# Designing an antibody against a DUF3553 domain-containing protein

Target, a DUF3553 domain-containing protein from Bacillota (residues unprefixed): MLDHTEIKKGDRVRHRLFGKGTVTDTLSLGDDTVVTIEFDSGVTKKLCVVVSDLEYADDMPEQKNS

Starting Fv (heavy chain H: and light chain L:, each numbered sequentially): VH: QVQLVQSGAEVKKPGSSVKVSCKASGGTFDDEIDHWVRQAPGQGLEYLGYIFLEYLYANYNEKFKGRVTITADKSTSTAYMELSSLRSEDTAVYYCARLNDFSDETDKGYWGQGTMVTVSS VL: DVVMTQSPLSLPVTLGQPASISCRSSQSLDKSNGDTDLYWFQQRPGQSPRRLIYKVSKRDSGVPDRFSGSGSGTDFTLKISRVEAEDVGVYYCMQGAKGPPTFGQGTKLEIK

Backbone model:
Amino acid sequence: MLDHTEIKKGDRVRHRLFGKGTVTDTLSLGDDTVVTIEFDSGVTKKLCVVVSDLEYADDMPEQKNS
Amino acid sequence: QVQLVQSGAEVKKPGSSVKVSCKASGGTFDDEIDHWVRQAPGQGLEYLGYIFLEYLYANYNEKFKGRVTITADKSTSTAYMELSSLRSEDTAVYYCARLNDFSDETDKGYWGQGTMVTVSS
Amino acid sequence: DVVMTQSPLSLPVTLGQPASISCRSSQSLDKSNGDTDLYWFQQRPGQSPRRLIYKVSKRDSGVPDRFSGSGSGTDFTLKISRVEAEDVGVYYCMQGAKGPPTFGQGTKLEIK
Repeated sequence: MLDHTEIKKGDRVRHRLFGKGTVTDTLSLGDDTVVTIEFDSGVTKKLCVVVSDLEYADDMPEQKNS
Repeated sequence: QVQLVQSGAEVKKPGSSVKVSCKASGGTFDDEIDHWVRQAPGQGLEYLGYIFLEYLYANYNEKFKGRVTITADKSTSTAYMELSSLRSEDTAVYYCARLNDFSDETDKGYWGQGTMVTVSS
Repeated sequence: DVVMTQSPLSLPVTLGQPASISCRSSQSLDKSNGDTDLYWFQQRPGQSPRRLIYKVSKRDSGVPDRFSGSGSGTDFTLKISRVEAEDVGVYYCMQGAKGPPTFGQGTKLEIK
């Protein structure tokens, strides 16, 4: 279970539907944290950590074509 | 461009409830967070709570002792804030806002025009 | 709740001169991940507030670079390097780090 008080910009995460991605921003709001994630698929989403079933991914971000 | 349009001013008696609406237009509704803030006349800003629209997940400032409820209706792109057991100190302008948290649009903060709620006996 | 205290509460400034607004919190706003959820808002006369600065020092899109934020722990500052007429209004700091978000009482910036 991902800790919403510890998650930070640069963290690699995995979502069941959107796959792996990189946290690009966080916003703490009391008992939750909203994260902005740039997924490796190219999709960017804002997700509430507490309710989004996110996990840390144990990998490096995919390299984008230069 | 997102616009947030709030319902009109209300005059309420102590002990009653008020429900303020905030309709979004010109953008996406789902993966946004609607924040609610109030401002008593001549005073500063006070945070009430938020709703994450994708999940209809709300969280509140505990100062209001469960008197505040924030909901939304995705079919009408409208969020609502209801404050119950009104007191004279609840007289304020109530704002909905979408803070700049990286949506699918440019980084802009959008605030509604405000809704004056007056509580008087 | 974290108390946010601003000074000064009234700030008359000559056009073109710098302005500085202080905000102090009753508890440290530092987080273990290095982020500090300290924000600055501007409310122009007759308008809704808008966010200027997030995370202590990061400017929102469209905010002029004459606005800068700094600080850590309990002490934070908003600076305007050269005040323009459009900067008239009330400025609020807000913390989002601990307990319910709370605002400072506001600093009214006026041109003298």

All structures and outcomes here come from computation, not experiment.

## Candidate 1

Q: Judge H:Y55Q + H:D101T + L:K58N + L:K98H: does predicted binding drop?

A: No, it climbs, and these mutations are kept. The starting design has no reliable pose, whereas this one docks with H:Q55 hydrogen-bonding to S52. The other three make little or no contact, though no mutation is tested alone.

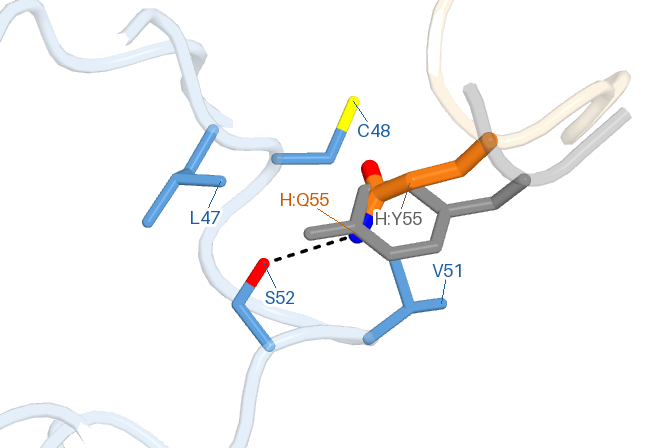
H:Y55Q beside L47, C48, V51 and S52, with the old side chain gray, the new orange and target residues blue. These views use one predicted model apiece and draw its polar contacts as dashes; the text goes by what most predictions agree on, which may be fewer bonds.

## Candidate 2

Q: Is predicted binding enhanced by H:E54D + L:K31R + L:S32F?

A: No, essentially unaltered, so candidate 1 stays. H:D54 forms a salt bridge with K45, L:R31 adds hydrogen bonds, and L:F32 rests against E6. Lost contacts from H:I33 to L29 and L:D37 to S28 may offset these gains.

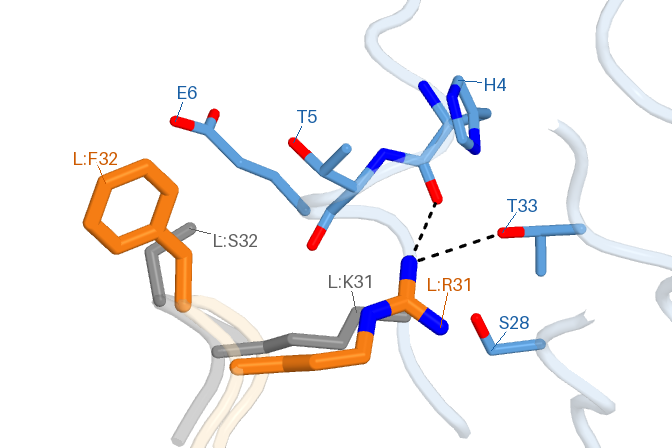
L:K31R + L:S32F near T5, E6, S28 and T33.

## Candidate 3

Q: What's the predicted effect of H:D31Y + H:I33N + H:T101W on binding?

A: Negative. The antibody no longer docks convincingly. H:I33 normally lies against L29 and V34, a hydrophobic patch that probably suits asparagine poorly, though the two bulky aromatics could also be responsible.

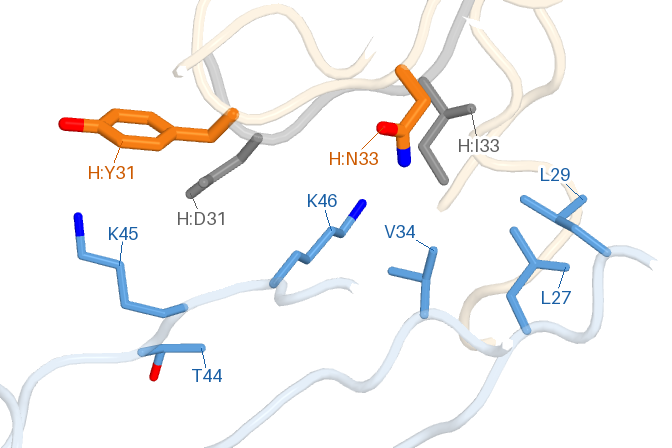
H:D31Y + H:I33N overlaid on the earlier pose, near L29, V34 and K46.

## Candidate 4

Q: True or false: H:T101D + L:G96A weakens predicted binding.

A: False, it strengthens, giving the best design so far. L:A96 keeps the backbone hydrogen bond with G30 and adds one to S28, perhaps because alanine stiffens the loop. The restored H:D101 makes no lasting contact, but neighboring H:F102 gains packing against V34 and K46.

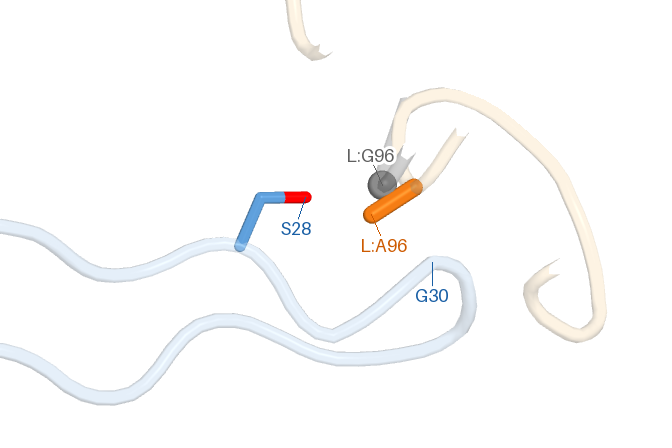
L:G96A beside S28 and G30.

## Candidate 5

Q: Good or bad for modelled binding: H:Y50L + L:K31H?

A: Very bad. No reliable pose emerges. Beforehand, H:Y50 covers L29, while L:K31 touches T5 and hydrogen-bonds to S28. Either shorter replacement may fail to reach its partners.

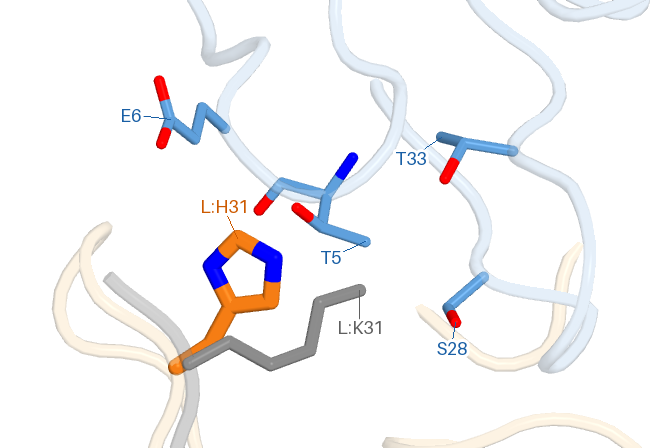
L:K31H overlaid on the earlier pose, near T5 and S28.

## Candidate 6

Q: What happens to predicted binding with H:Y57W + H:L99T + H:D104N + L:P101I?

A: Nothing really; it's roughly unchanged, and candidate 4 stays. L:I101 packs against L29, and H:N104 removes a negative charge near D25. However, H:W57 keeps V51 while losing C48, and H:I33 leaves L29, so the changes may cancel.

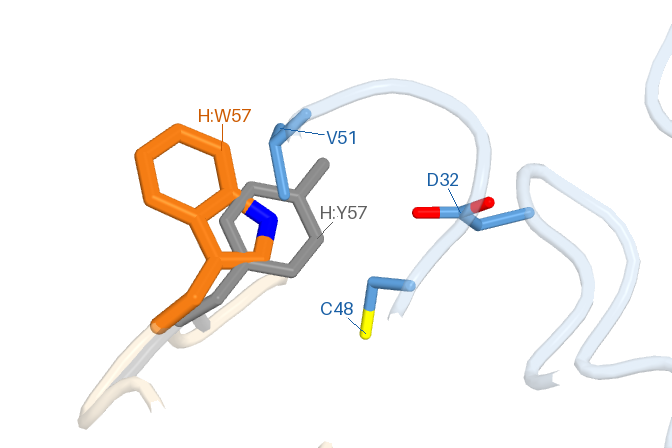
H:Y57W near D32, C48 and V51.

## Candidate 7

Q: Judge H:F102W + H:S103H + L:K55T + L:G99H: does computed binding drop?

A: Yes, it drops. H:W102 loses phenylalanine's contact with D25, and L:T55 gives up a glancing touch on T26. Yet the histidines add contacts with D25, G30 and D31, so the contacts don't readily explain the decline.

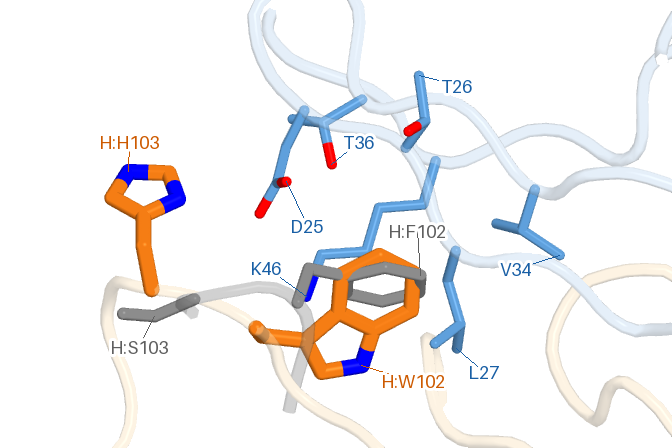
H:F102W + H:S103H near D25, L27, V34 and K46.

## Candidate 8

Q: Is predicted binding enhanced by H:I33F + H:F52Q + H:F102Y + L:K31Q?

A: No, diminished. H:Q52 bonds to the K46 backbone but loses packing against V34, K46 and L47. H:Y102 leaves L27, V34 and K46, H:F33 leaves L29, and L:Q31 only grazes S28. Poorer coverage of the hydrophobic strand residues is a likely cause.

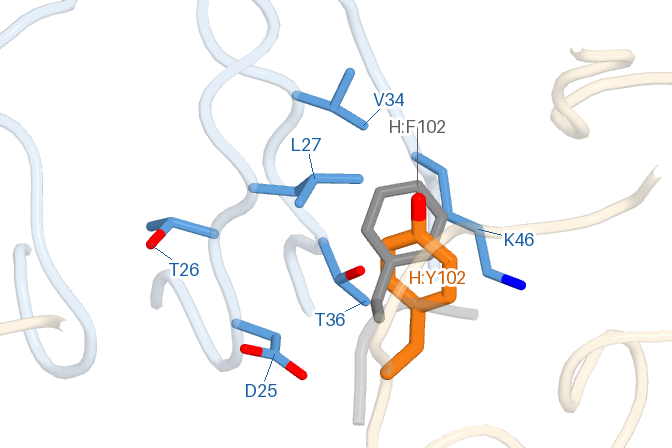
H:F102Y near D25, L27, V34 and K46.

## Candidate 9

Q: How does H:I33L + H:Q55M + H:S103Y + L:D37P affect predicted binding?

A: Neutrally, so candidate 4 stays. H:L33 and L:P37 preserve their predecessors' packing. H:M55 trades hydrogen bonds to C48 and S52 for contact with V51, and H:Y103 loses D25. New bonds elsewhere, to K46 and T5, may compensate.

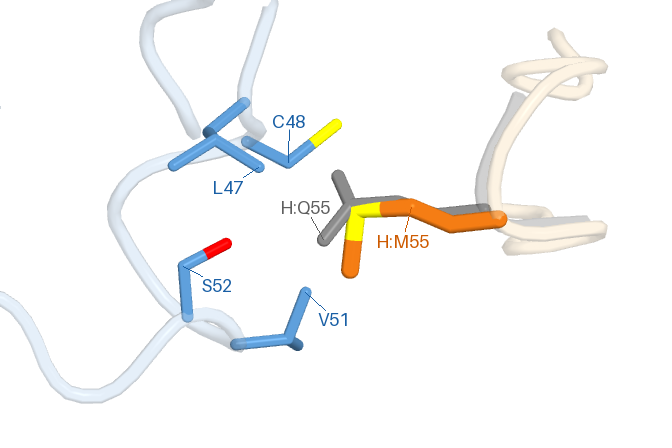
H:Q55M beside L47, C48, V51 and S52.

## Candidate 10

Q: True or false: H:I33M + H:E54F + L:D37P + L:G99D weakens modelled binding.

A: False, it strengthens, and all four carry forward. H:M33 reaches L27 as well as L29 and V34, H:F54 settles against L47, and L:P37 maintains the S28 contact. L:D99 hydrogen-bonds to the backbone of D31 despite their like charges. Added hydrophobic burial plausibly helps.

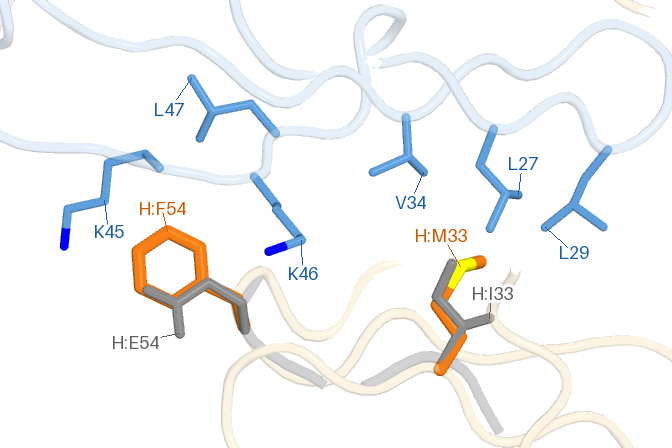
H:I33M + H:E54F near L27, L29, V34 and L47.

## Candidate 11

Q: Good or bad for predicted binding: H:N100T + H:D101T?

A: Neither, so candidate 10 stays. H:T100 gains contact with K46, while H:T101 loosens the aspartate's packing against L27. The salt bridge from H:D104 to K46 also goes, suggesting an even trade.

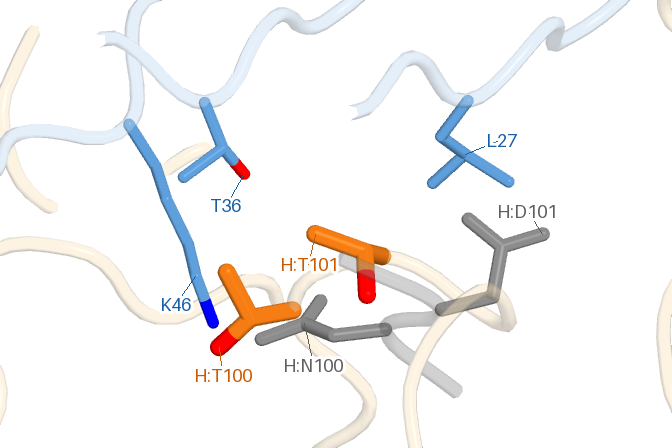
H:N100T + H:D101T near L27, T36 and K46, with the old binder overlaid on the new pose.

## Candidate 12

Q: What happens if we go with H:H35S + H:D104L + L:D35E + L:D99Q?

A: Predicted binding gets weaker. L:E35 preserves the hydrogen bonds to T26 and S28, but the small H:S35 loses L29, H:L104 cannot form the K46 salt bridge, and L:Q99 drops the bond to the D31 backbone. Any of these losses could matter.

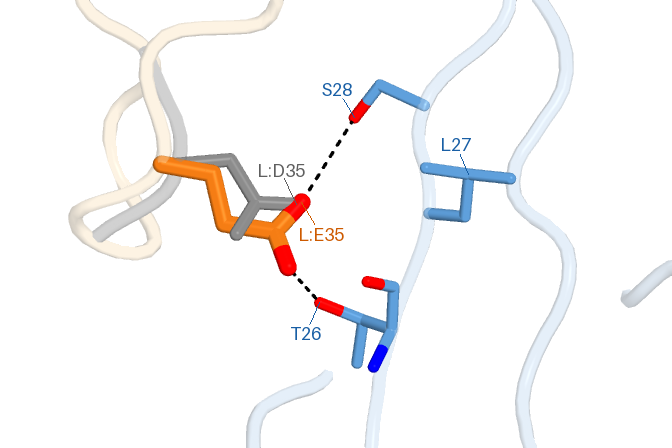
L:D35E beside T26, L27 and S28.

## Candidate 13

Q: Judge H:M33V + H:N100T + H:D101T: does predicted binding drop?

A: No, it climbs, making this the best design so far. H:V33 retains only L29, but H:T100 now lies against L27 and L29, and H:F102 gains D25 and T26. The threonines alone are neutral in candidate 11, so valine makes the difference in their company, perhaps by leaving room for H:T100.

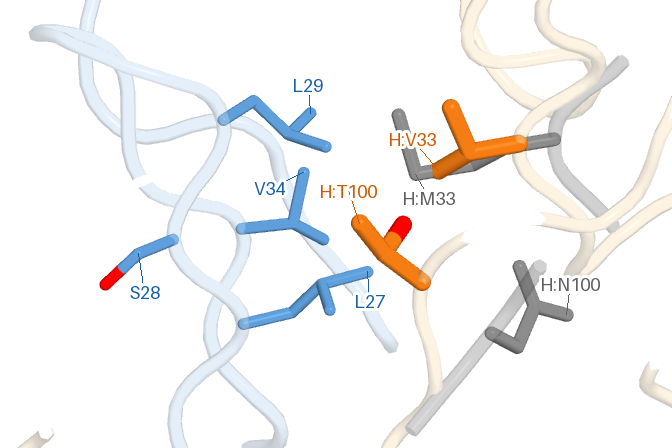
H:M33V + H:N100T near L27, S28, L29 and V34.

## Candidate 14

Q: Is computed binding enhanced by H:Y50W + H:T100W + H:F102M?

A: No, greatly diminished. H:F102 spans D25, T26, L27, V34 and K46, whereas methionine merely brushes K46. Both tryptophans keep the earlier packing, but H:W50 loses the hydrogen bond to D32. Losing the phenyl ring's broad contact probably contributes.

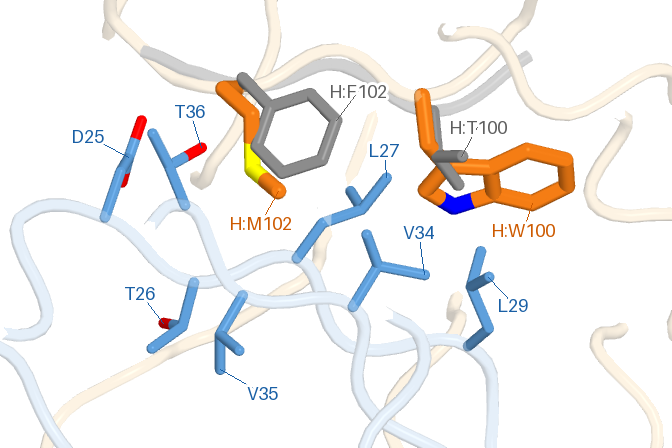
H:T100W + H:F102M near D25, L27, L29 and V34.

## Candidate 15

Q: What's the predicted effect of H:Y50K + H:T101W + H:E105Y + L:D99K on binding?

A: Strongly negative, even though H:K50 and L:K99 form salt bridges with D32 and D31, respectively. H:W101 touches K46, but H:Y105 forfeits the salt bridge there, and H:F52 shifts off K46 and L47. These losses may outweigh the new charge pairs.

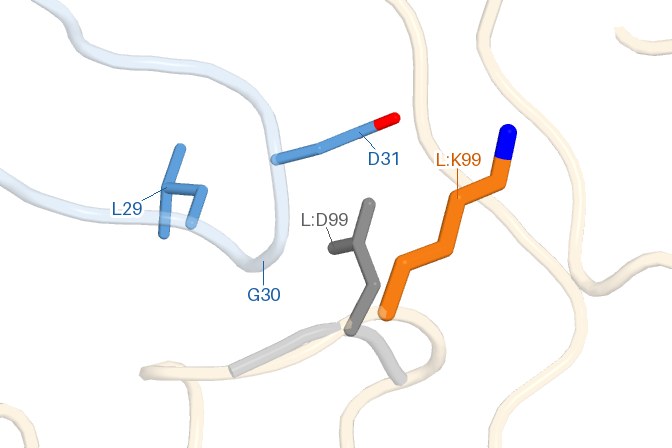
L:D99K beside L29, G30 and D31.

## What the target wants

Candidate 13 is the overall best, with far better predicted binding than the start and a moderately confident interface.

Final design: VH: QVQLVQSGAEVKKPGSSVKVSCKASGGTFDDEVDHWVRQAPGQGLEYLGYIFLFQLYANYNEKFKGRVTITADKSTSTAYMELSSLRSEDTAVYYCARLTTFSDETDKGYWGQGTMVTVSS VL: DVVMTQSPLSLPVTLGQPASISCRSSQSLDKSNGDTPLYWFQQRPGQSPRRLIYKVSNRDSGVPDRFSGSGSGTDFTLKISRVEAEDVGVYYCMQAAHDPPTFGQGTKLEIK

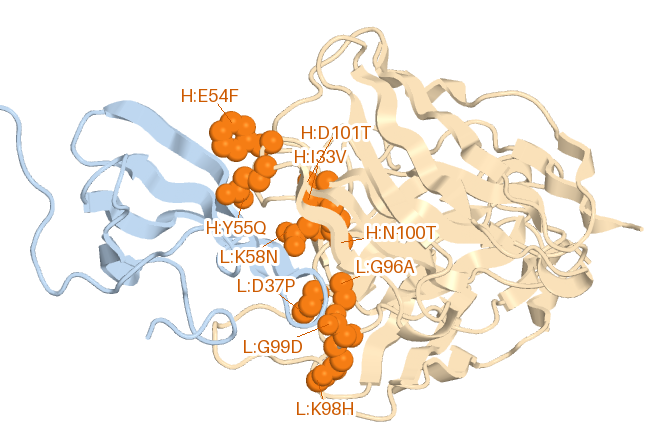
The final complex, with the target pale blue, the binder pale orange and side chains that differ from the start as orange spheres.

The predictions favor covering the target's hydrophobic strands with aromatics: H:Y50 on L29, H:F52 on V34 and K46 through C48, H:F54 on L47, and H:F102 across L27 and V34. Near L29, they favor a compact aliphatic H:V33 paired with H:T100.

Around this core, the favored design places polar partners: H:Q55 for S52 and the C48 backbone, H:E105 for K46, and L:D35 for T26 and S28. The small L:A96 bonds backbone to backbone with G30.

Because mutations come in groups, individual blame is uncertain. Still, every candidate replacing H:Y50, H:F52 or H:F102 fares worse. The predictions favor keeping those rings, avoiding polar or aromatic residues at heavy position 33, and not trading core packing for extra salt bridges.